# Reading a charged and greasy strand face: a minibinder against YwpF

The target is the YwpF protein from Bacillaceae. The binder is an 87-residue minibinder that lays its own strands against the target's strands. Structures and outcomes alike are computed here, never measured, so whether any of these designs really binds is unknown.

Target sequence: MKTFRLISLEIVEENGLKHIELVDGLIINKEDDQNTWLIEVYTTPTNFEFFEKALQSQQEFIVRAVISKEDNDPVSFHIKARSVRKLETNISIMLQGTLKRTSRKNYAELLLKDLMDKGFSGDTLLNEFKEKLKNKPYLTPPSNTSTFSEGSVGM

Starting binder sequence: MIDVDRIIEEVRRRRYFIAEFPVDDQTPDELERVAEQIVEAMSSNPRIEILGVVFLDEEDGDALLVIFFRAGGERYRLMLFLRARRQ

The predicted pose of the binder on its target:
Amino acid sequence: MKTFRLISLEIVEENGLKHIELVDGLIINKEDDQNTWLIEVYTTPTNFEFFEKALQSQQEFIVRAVISKEDNDPVSFHIKARSVRKLETNISIMLQGTLKRTSRKNYAELLLKDLMDKGFSGDTLLNEFKEKLKNKPYLTPPSNTSTFSEGSVGM
Amino acid sequence: MIDVDRIIEEVRRRRYFIAEFPVDDQTPDELERVAEQIVEAMSSNPRIEILGVVFLDEEDGDALLVIFFRAGGERYRLMLFLRARRQ
């Protein structure tokens, strides 16, 4: 079993990307026969209804996670919610699933839709699209699956 | 046996503690019973206030126990993977 810091999380939706604000988070490779990954998300109460509905409906969705360090490429997972728990101030969500390869084309299409929905157009849309695409070009799993963040830094 | 004082010390340093907890009997009832014993042991410590408990059983006979608690005015979580012994 290997544990990593969860740096950022986005939900892939039909019309774009939904950013999930993290108060804290963990991502765990169980290293089991089913190649199970767990993502624990500690987030604000504004996300409760979304995840509670997803839990009750057994909704499967795709997330993009940045793991260990901000500079790492995002990694995609097929997941379902396993629990949603209100605590005093925030909520805890347990997601469970498997690793997914995501092509750069799919990310680019979702990003473009998201920016257009937020009202970007013309040169502003192009500039914002280039900037965000540069920072998160597309996904492969990290080649290093070690428990230490230094393993992902490279030398 | 669960050493609650040691768990509290480790959790206070890092705000969370993750461990594997091997069990000999992998029946769902036994895993749930072990989880209940762990929660009871923690709740009996006067320095701990339990804020929430999540128990998730897996198809392969494993389970995950998450305990959210307060100690010393701060919030923490303990994550235990209850692993049924395999061959």
């Amino acid at each position: 079993m290997k544990t990593f810091r969860l740096i950022s999380l986005e939900i892939v939706e039909e019309n774009g990307l939904k950013h999930i604000e993290l108060v804290d988070g963990l991502i765990i490779n169980k290293e089991d026969d089913q190649n199970t990954w767990l993502i624990e998300v500690y987030t604000t109460p504004t996300n409760f209804e979304f995840f509670e509905k997803a839990l009750q409906s057994q909704q499967e969705f795709i997330v993009r996670a940045v793991i260990s360090k901000e500079d790492n490429d995002p990694v995609s997972f097929h997941i379902k919610a396993r629990s949603v728990r209100k605590l005093e101030t925030n909520i805890s969500i347990m997601l469970q699933g498997t690793l997914k390869r995501t092509s750069r084309k799919n990310y680019a299409e979702l990003l473009l839709k998201d920016l257009m929905d937020k009202g970007f157009s013309g040169d502003t849309l192009l500039n914002e699209f280039k900037e965000k695409l540069k920072n998160k070009p597309y996904l492969t799993p990290p080649s290093n699956t070690s428990t230490f963040s230094e393993g992902s830094v490279g030398m | 046996m669960i050493d609650v004082d040691r768990i509290i010390e480790e959790v206070r340093r890092r705000r969370y503690f993750i461990a594997e907890f091997p069990v000999d009997d992998q029946t769902p009832d036994e895993l749930e019973r072990v989880a209940e014993q762990i929660v009871e042991a923690m709740s009996s410590n006067p320095r701990i206030e339990i804020l929430g408990v999540v128990f998730l059983d897996e198809e392969d006979g494993d389970a995950l126990l998450v305990i959210f608690f307060r100690a010393g005015g701060e919030r923490y979580r303990l994550m235990l993977f209850l692993r049924a012994r395999r061959q």

The site poses a mixed chemical problem. Target L26, I28, L38 and M94 offer nonpolar surface, but acidic D24, E40 and E88 and basic K30, R82 and R85 sit among them. A binder has to cover the greasy patches while matching the charges. In the starting model, binder F81 lies against target M1, I28 and L38, and binder R77 pairs with target D24 and E40. Binder E49, however, sits near target E88, acid facing acid. All mutations below are in the binder, and each variant is built on the current lead, which at first is the starting design.

## 1. E58D/R77L

E58, on strand 2, forms a salt bridge with target R82. R77, on strand 4, forms salt bridges with target D24 and E40. The first mutation shortens an acid; the second replaces a positive charge with a nonpolar side chain.

The pair is disfavored by the calculation, and the lead is unchanged. The model does not settle on a reliable placement for this variant, so its new contacts cannot be read. Losing the positive charge opposite two acids is a plausible cause, but E58D is not tested separately.

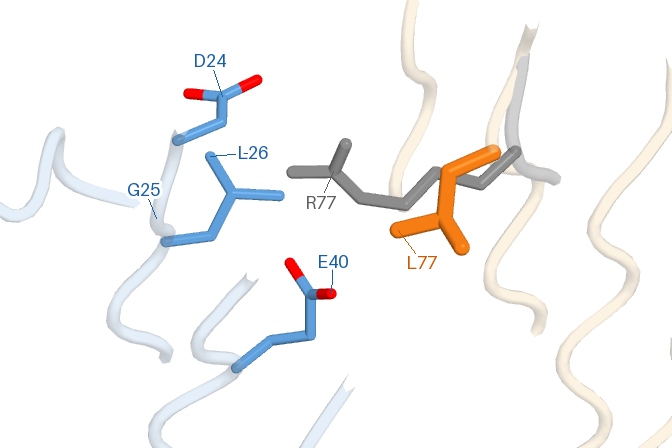
Binder mutation R77L, with the variant laid onto the earlier design's pose, near target D24, G25, L26 and E40; the old side chain is gray, the new one orange and the target residues blue. Only one of the repeated predictions is pictured each time, with dashes for its possible hydrogen bonds; the text goes by what most predictions agree on, which may be fewer bonds.

## 2. N45I/E58M

N45 is in a loop and has no steady contact with the target. E58 again starts from its salt bridge with target R82.

This variant is strongly favored by the calculation and becomes the current lead, carrying both mutations. M58 now lies against target K30 and L38, while I45 still touches nothing steadily. Binder D60 and D62 each gain a salt bridge with target K30. The long, nonpolar methionine probably suits L38 better than a charged side chain does, though N45I is not isolated.

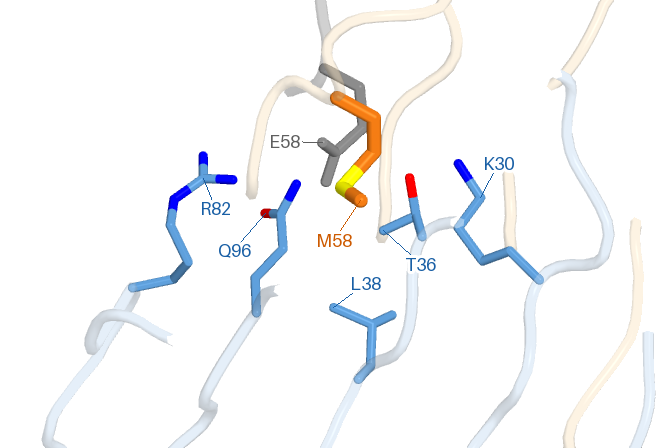
Binder mutation E58M near target K30, T36, L38, R82 and Q96.

## 3. V53E/F81Y

V53, on strand 2, makes a hydrogen bond to target R85 through its backbone. F81, on strand 4, covers target M1, K30 and L38.

The calculation strongly disfavors the combination, and the lead stays put. E53 keeps the backbone hydrogen bond. Y81 gains a hydrogen bond to target K30 but no longer reaches L38, and binder L51 loses its contact with target E88. These changes do not clearly explain so large a drop, nor show which mutation matters more.

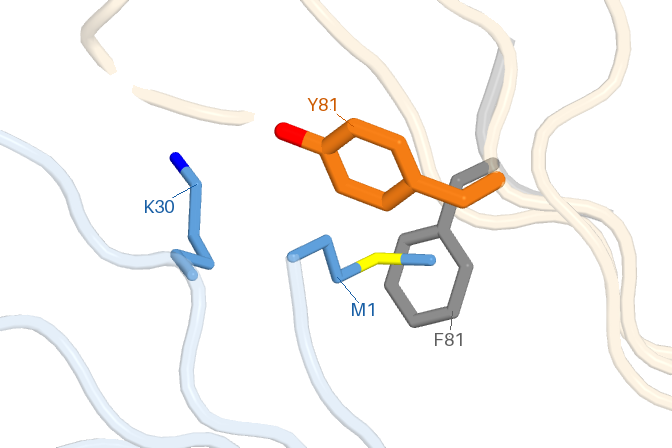
Binder mutation F81Y, with the old binder laid onto the new pose, near target M1 and K30.

## 4. R15G/D24E

R15, in a loop, uses its side chain to hydrogen-bond to the backbone of target M155. Binder D24, also in a loop, has no steady target contact.

The result is neither favored nor disfavored by the calculation, so the lead is retained. G15 loses the hydrogen bond and E24 gains nothing. The likely reading is that R15's contact at the end of the target chain contributes little.

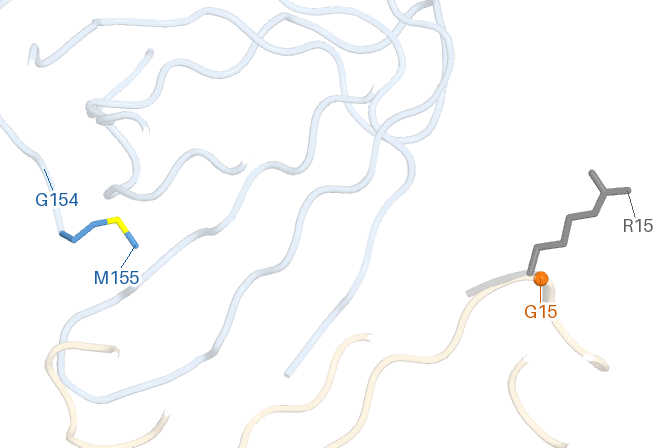
Binder mutation R15G near target G154 and M155.

## 5. R70S/F81M

R70, on strand 3, forms a salt bridge with target E88. F81 still covers target M1, K30 and L38.

The calculation shows no clear preference, and neither mutation is carried forward. S70 has no steady contact. M81 keeps M1 and K30 but loses L38, while binder E20 gains contact with M1 and binder D62 with K30. Methionine is still nonpolar, which may be why the change at position 81 is tolerated here, but offsetting effects from the two mutations cannot be excluded.

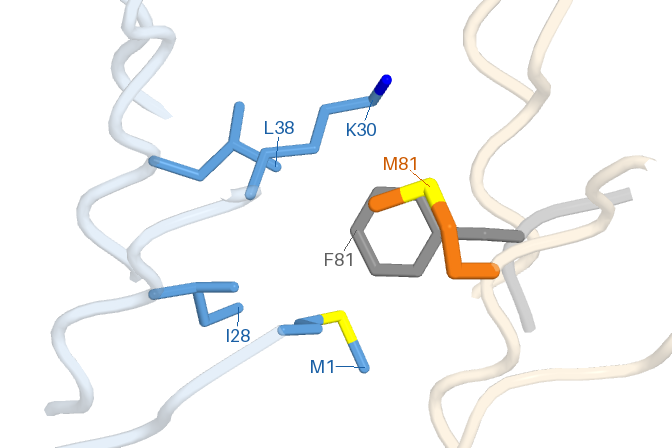
Binder mutation F81M near target M1, I28, K30 and L38.

## 6. R15M/R75E

R15 makes its side-chain hydrogen bond to the backbone of target M155. R75, on strand 4, forms a salt bridge with target E88.

This variant is disfavored by the calculation, leaving the lead as it was. M15 loses its hydrogen bond, and E75 sits near E88 with the same negative charge. That repulsion is the likelier problem, since R15G loses the same hydrogen bond without a clear penalty.

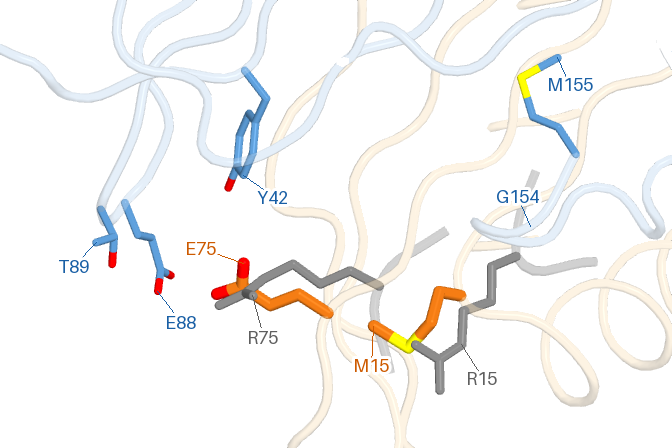
Binder mutations R75E and R15M near target Y42, E88, T89, G154 and M155.

## 7. E49R/M79F

In the current lead, E49 on strand 2 has no steady target contact. M79, on strand 4, rests against target E40.

The calculation favors the pair, and both mutations enter the lead. R49 forms a salt bridge with target E88. F79 reaches target L26 and I28 as well as E40. Opposite charge at one position and a larger nonpolar surface at the other both make sense, but their shares of the gain cannot be separated.

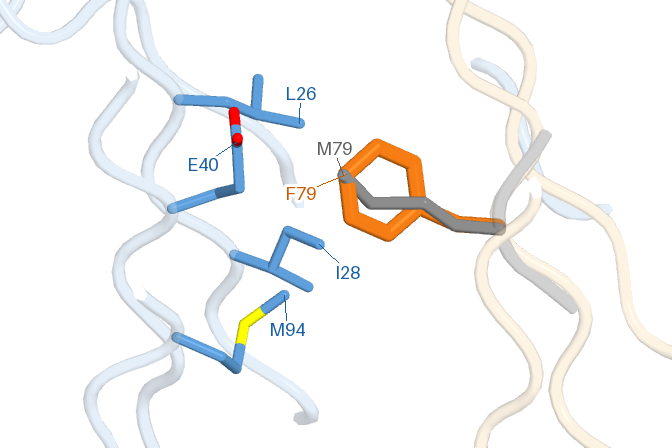
Binder mutation M79F near target L26, I28, E40 and M94.

## 8. I18V/L56E

I18, on strand 1, touches target T3 and I28. L56, on strand 2, covers target R82 and M94.

The outcome is strongly disfavored by the calculation, and the lead does not change. V18 keeps its neighbors and adds M1. E56 gains a salt bridge with R82 and a hydrogen bond to target S83, but gives up M94. Placing a charge where a nonpolar side chain met M94 may cost more than the new polar contacts return.

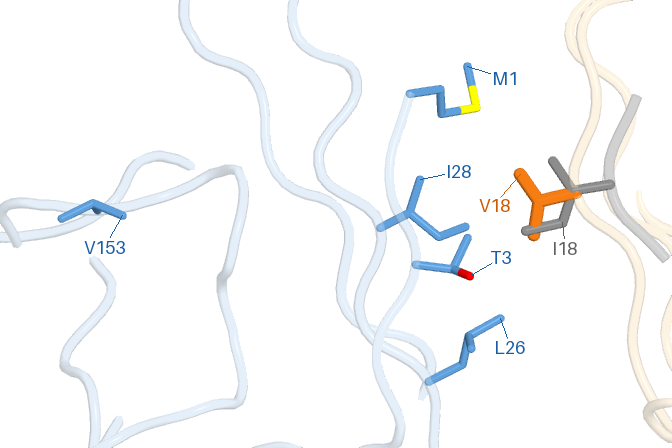
Binder mutation I18V near target M1, T3, L26, I28 and V153.

## 9. I18V/E59P/F68Q

I18 again starts against target T3 and I28. E59, in a loop, only grazes target Q34. F68, on strand 3, covers target L87 and S92.

This triple variant is favored by the calculation, and all three mutations join the lead. V18 touches M1, T3 and I28; P59 makes fuller contact with Q34; Q68 keeps L87 and adds a hydrogen bond to S92. Glutamine's polarity may suit the serine, but no single mutation can claim the gain.

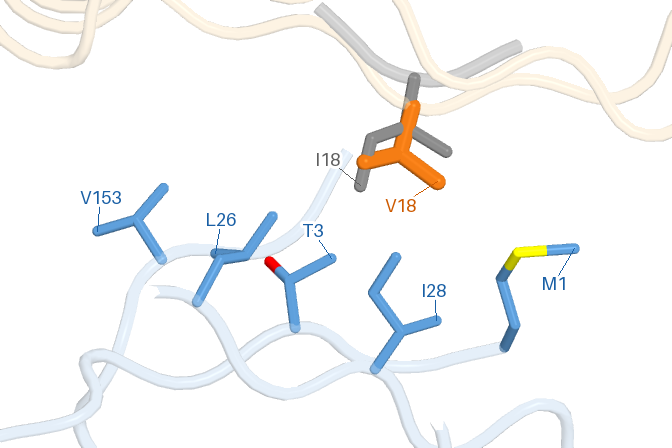
Binder mutation I18V near target M1, T3, L26, I28 and V153.

## 10. E36R/V53T

E36, on helix 2, has no steady target contact. V53 offers its backbone hydrogen bond to target R85.

The calculation neither favors nor disfavors the change, and the lead remains. R36 still touches nothing steadily, and T53 keeps the backbone bond. Binder D60 loses its salt bridge with target K30. Because position 53 contacts the target through its backbone, a side chain of similar size is plausibly tolerated.

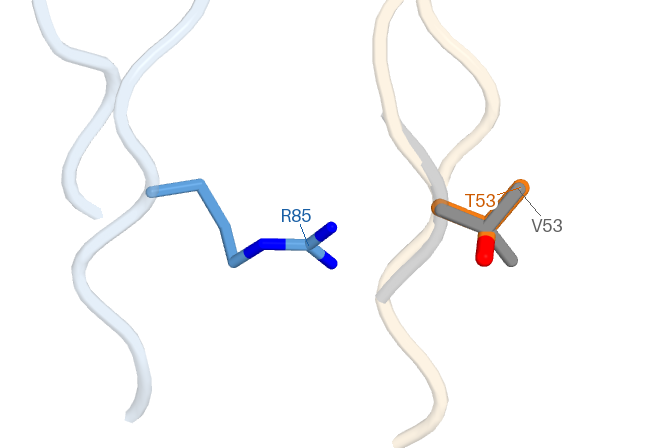
Binder mutation V53T near target R85.

## 11. V53I/F79Y

V53 keeps its backbone bond to target R85. F79 now covers target L26, I28, E40 and M94.

The variant is disfavored by the calculation and is not adopted. I53 preserves the backbone bond, and Y79 keeps every F79 contact while adding a hydrogen bond to E40. Binder M58 loses L38. Tyrosine's added polarity may fit poorly in this largely nonpolar patch, though V53I could contribute.

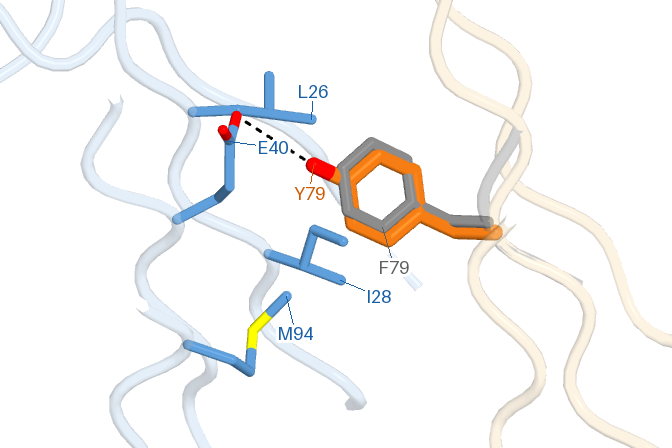
Binder mutation F79Y near target L26, I28, E40 and M94.

## 12. G52W/M58T

G52, on strand 2, just brushes target R85 and L87. M58 covers target K30 and L38.

The calculation strongly disfavors this variant, so the lead holds. W52 spreads over R85, L87 and S92, while T58 swaps its nonpolar contacts for a hydrogen bond to K30. Nearby, binder V53 loses its backbone bond to R85 and binder L51 its contact with E88. The tryptophan's bulk may disturb the strand, and the smaller, more polar threonine may add to the loss.

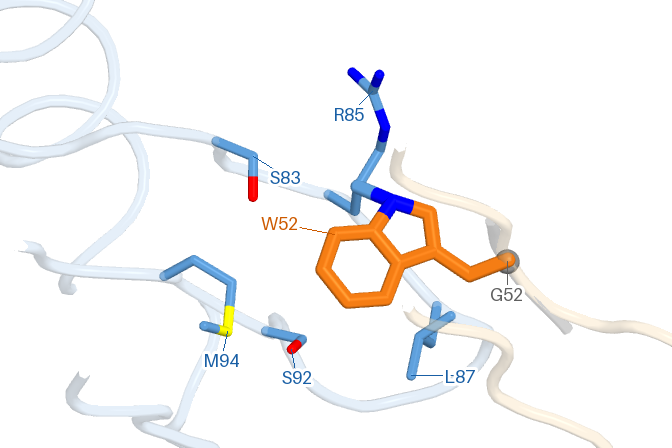
Binder mutation G52W near target S83, R85, L87, S92 and M94.

## 13. V54L/P59E/F79Y

V54, on strand 2, touches target S83 and R85. P59 rests against target Q34, and F79 covers L26, I28, E40 and M94.

The combination is disfavored by the calculation, and nothing is carried forward. L54 adds M94, E59 merely grazes Q34, and Y79 gains a hydrogen bond to E40 but loses M94. Binder D57 also loses its salt bridge with R82. Tyrosine's polarity is again a plausible cost, without being the only suspect.

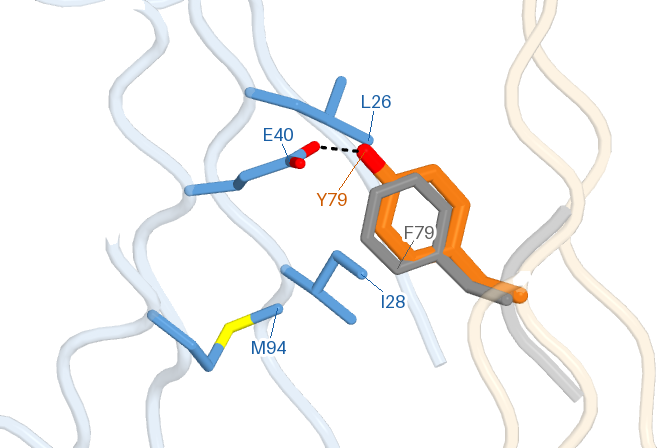
Binder mutation F79Y near target L26, I28, E40 and M94.

## 14. E10I/D60I

E10, on helix 1, has no steady target contact. D60, in a loop, forms a salt bridge with target K30 and also lies against acidic D32.

This change is disfavored by the calculation, and the lead survives intact. I10 still makes no steady contact. I60 only skims Q34, and binder P59 loses its contact there. A nonpolar side chain probably suits this charged, polar loop region poorly.

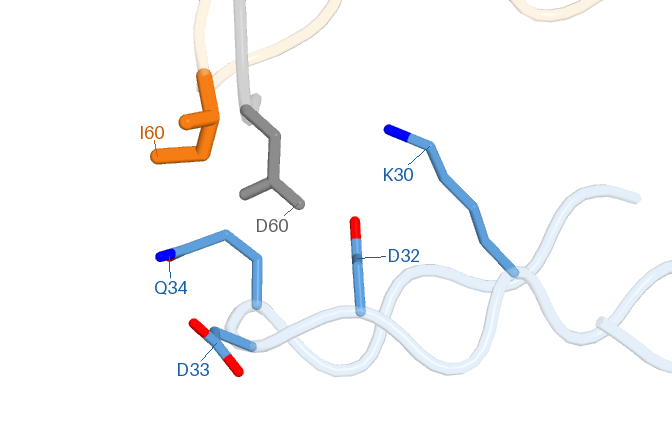
Binder mutation D60I near target K30, D32, D33 and Q34.

## 15. R49Y/L51I

R49 forms a salt bridge with target E88, and L51, its neighbor on strand 2, rests against the same residue.

The calculation registers no meaningful preference, so the lead is kept. Y49 has no steady contact, I51 still meets E88, and binder D60 loses its salt bridge with K30. Other binder arginines near E88 may make R49's charge less critical.

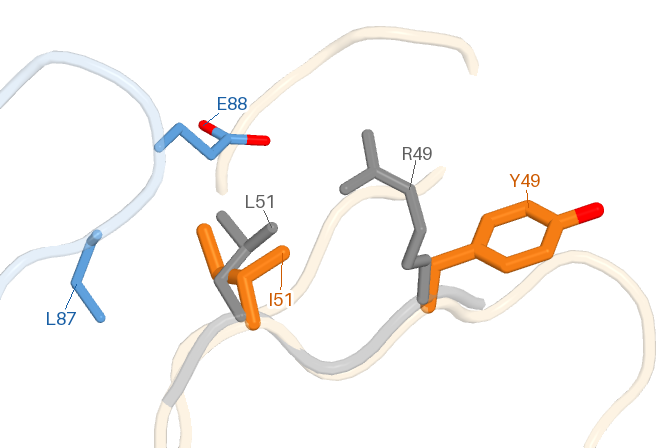
Binder mutations L51I and R49Y near target L87 and E88.

## The final design

The overall best is the lead established by I18V/E59P/F68Q, which also carries N45I, E58M, E49R and M79F. It is strongly favored over the starting design by the calculation, with a confidently predicted interface.

Final binder sequence: MIDVDRIIEEVRRRRYFVAEFPVDDQTPDELERVAEQIVEAMSSIPRIRILGVVFLDMPDGDALLVIQFRAGGERYRLFLFLRARRQ

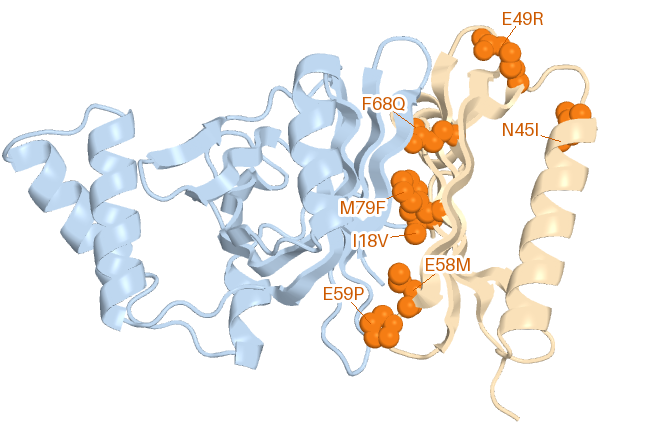
The whole final complex, with the target in pale blue, the binder in pale orange and the side chains that differ from the start as orange spheres.

## What this target wants from a binder

The predictions favor a nonpolar core edged with matched charges. Position 79 appears to want phenylalanine over target L26, I28, E40 and M94; both variants with tyrosine there fare worse, although each has other mutations. Position 58 seems to want a long nonpolar side chain such as methionine against K30 and L38. Position 56 is best kept nonpolar, beside R82 and M94. At position 81, phenylalanine is the safe choice and methionine may pass, while tyrosine is doubtful.

Around target D24, E40 and E88, the predictions favor positive side chains at positions 70, 75 and 77, with an acid at 75 a poor prospect. Arginine at 49 fits this pattern but may be replaceable, and so may R70. Near K30, aspartates at 60 and 62 fit the charge, and isoleucine at 60 looks unpromising.

Valine at 18, proline at 59 and glutamine at 68 arrive in one favored step, so their separate value is unproven. Position 53 works through its backbone: threonine is tolerated, while glutamate appears only in a poor combination. Glycine at 52 is best left small. The broad caution is that a new hydrogen bond or a larger contact surface does not guarantee a better prediction when it brings polarity or bulk into a place that suits neither.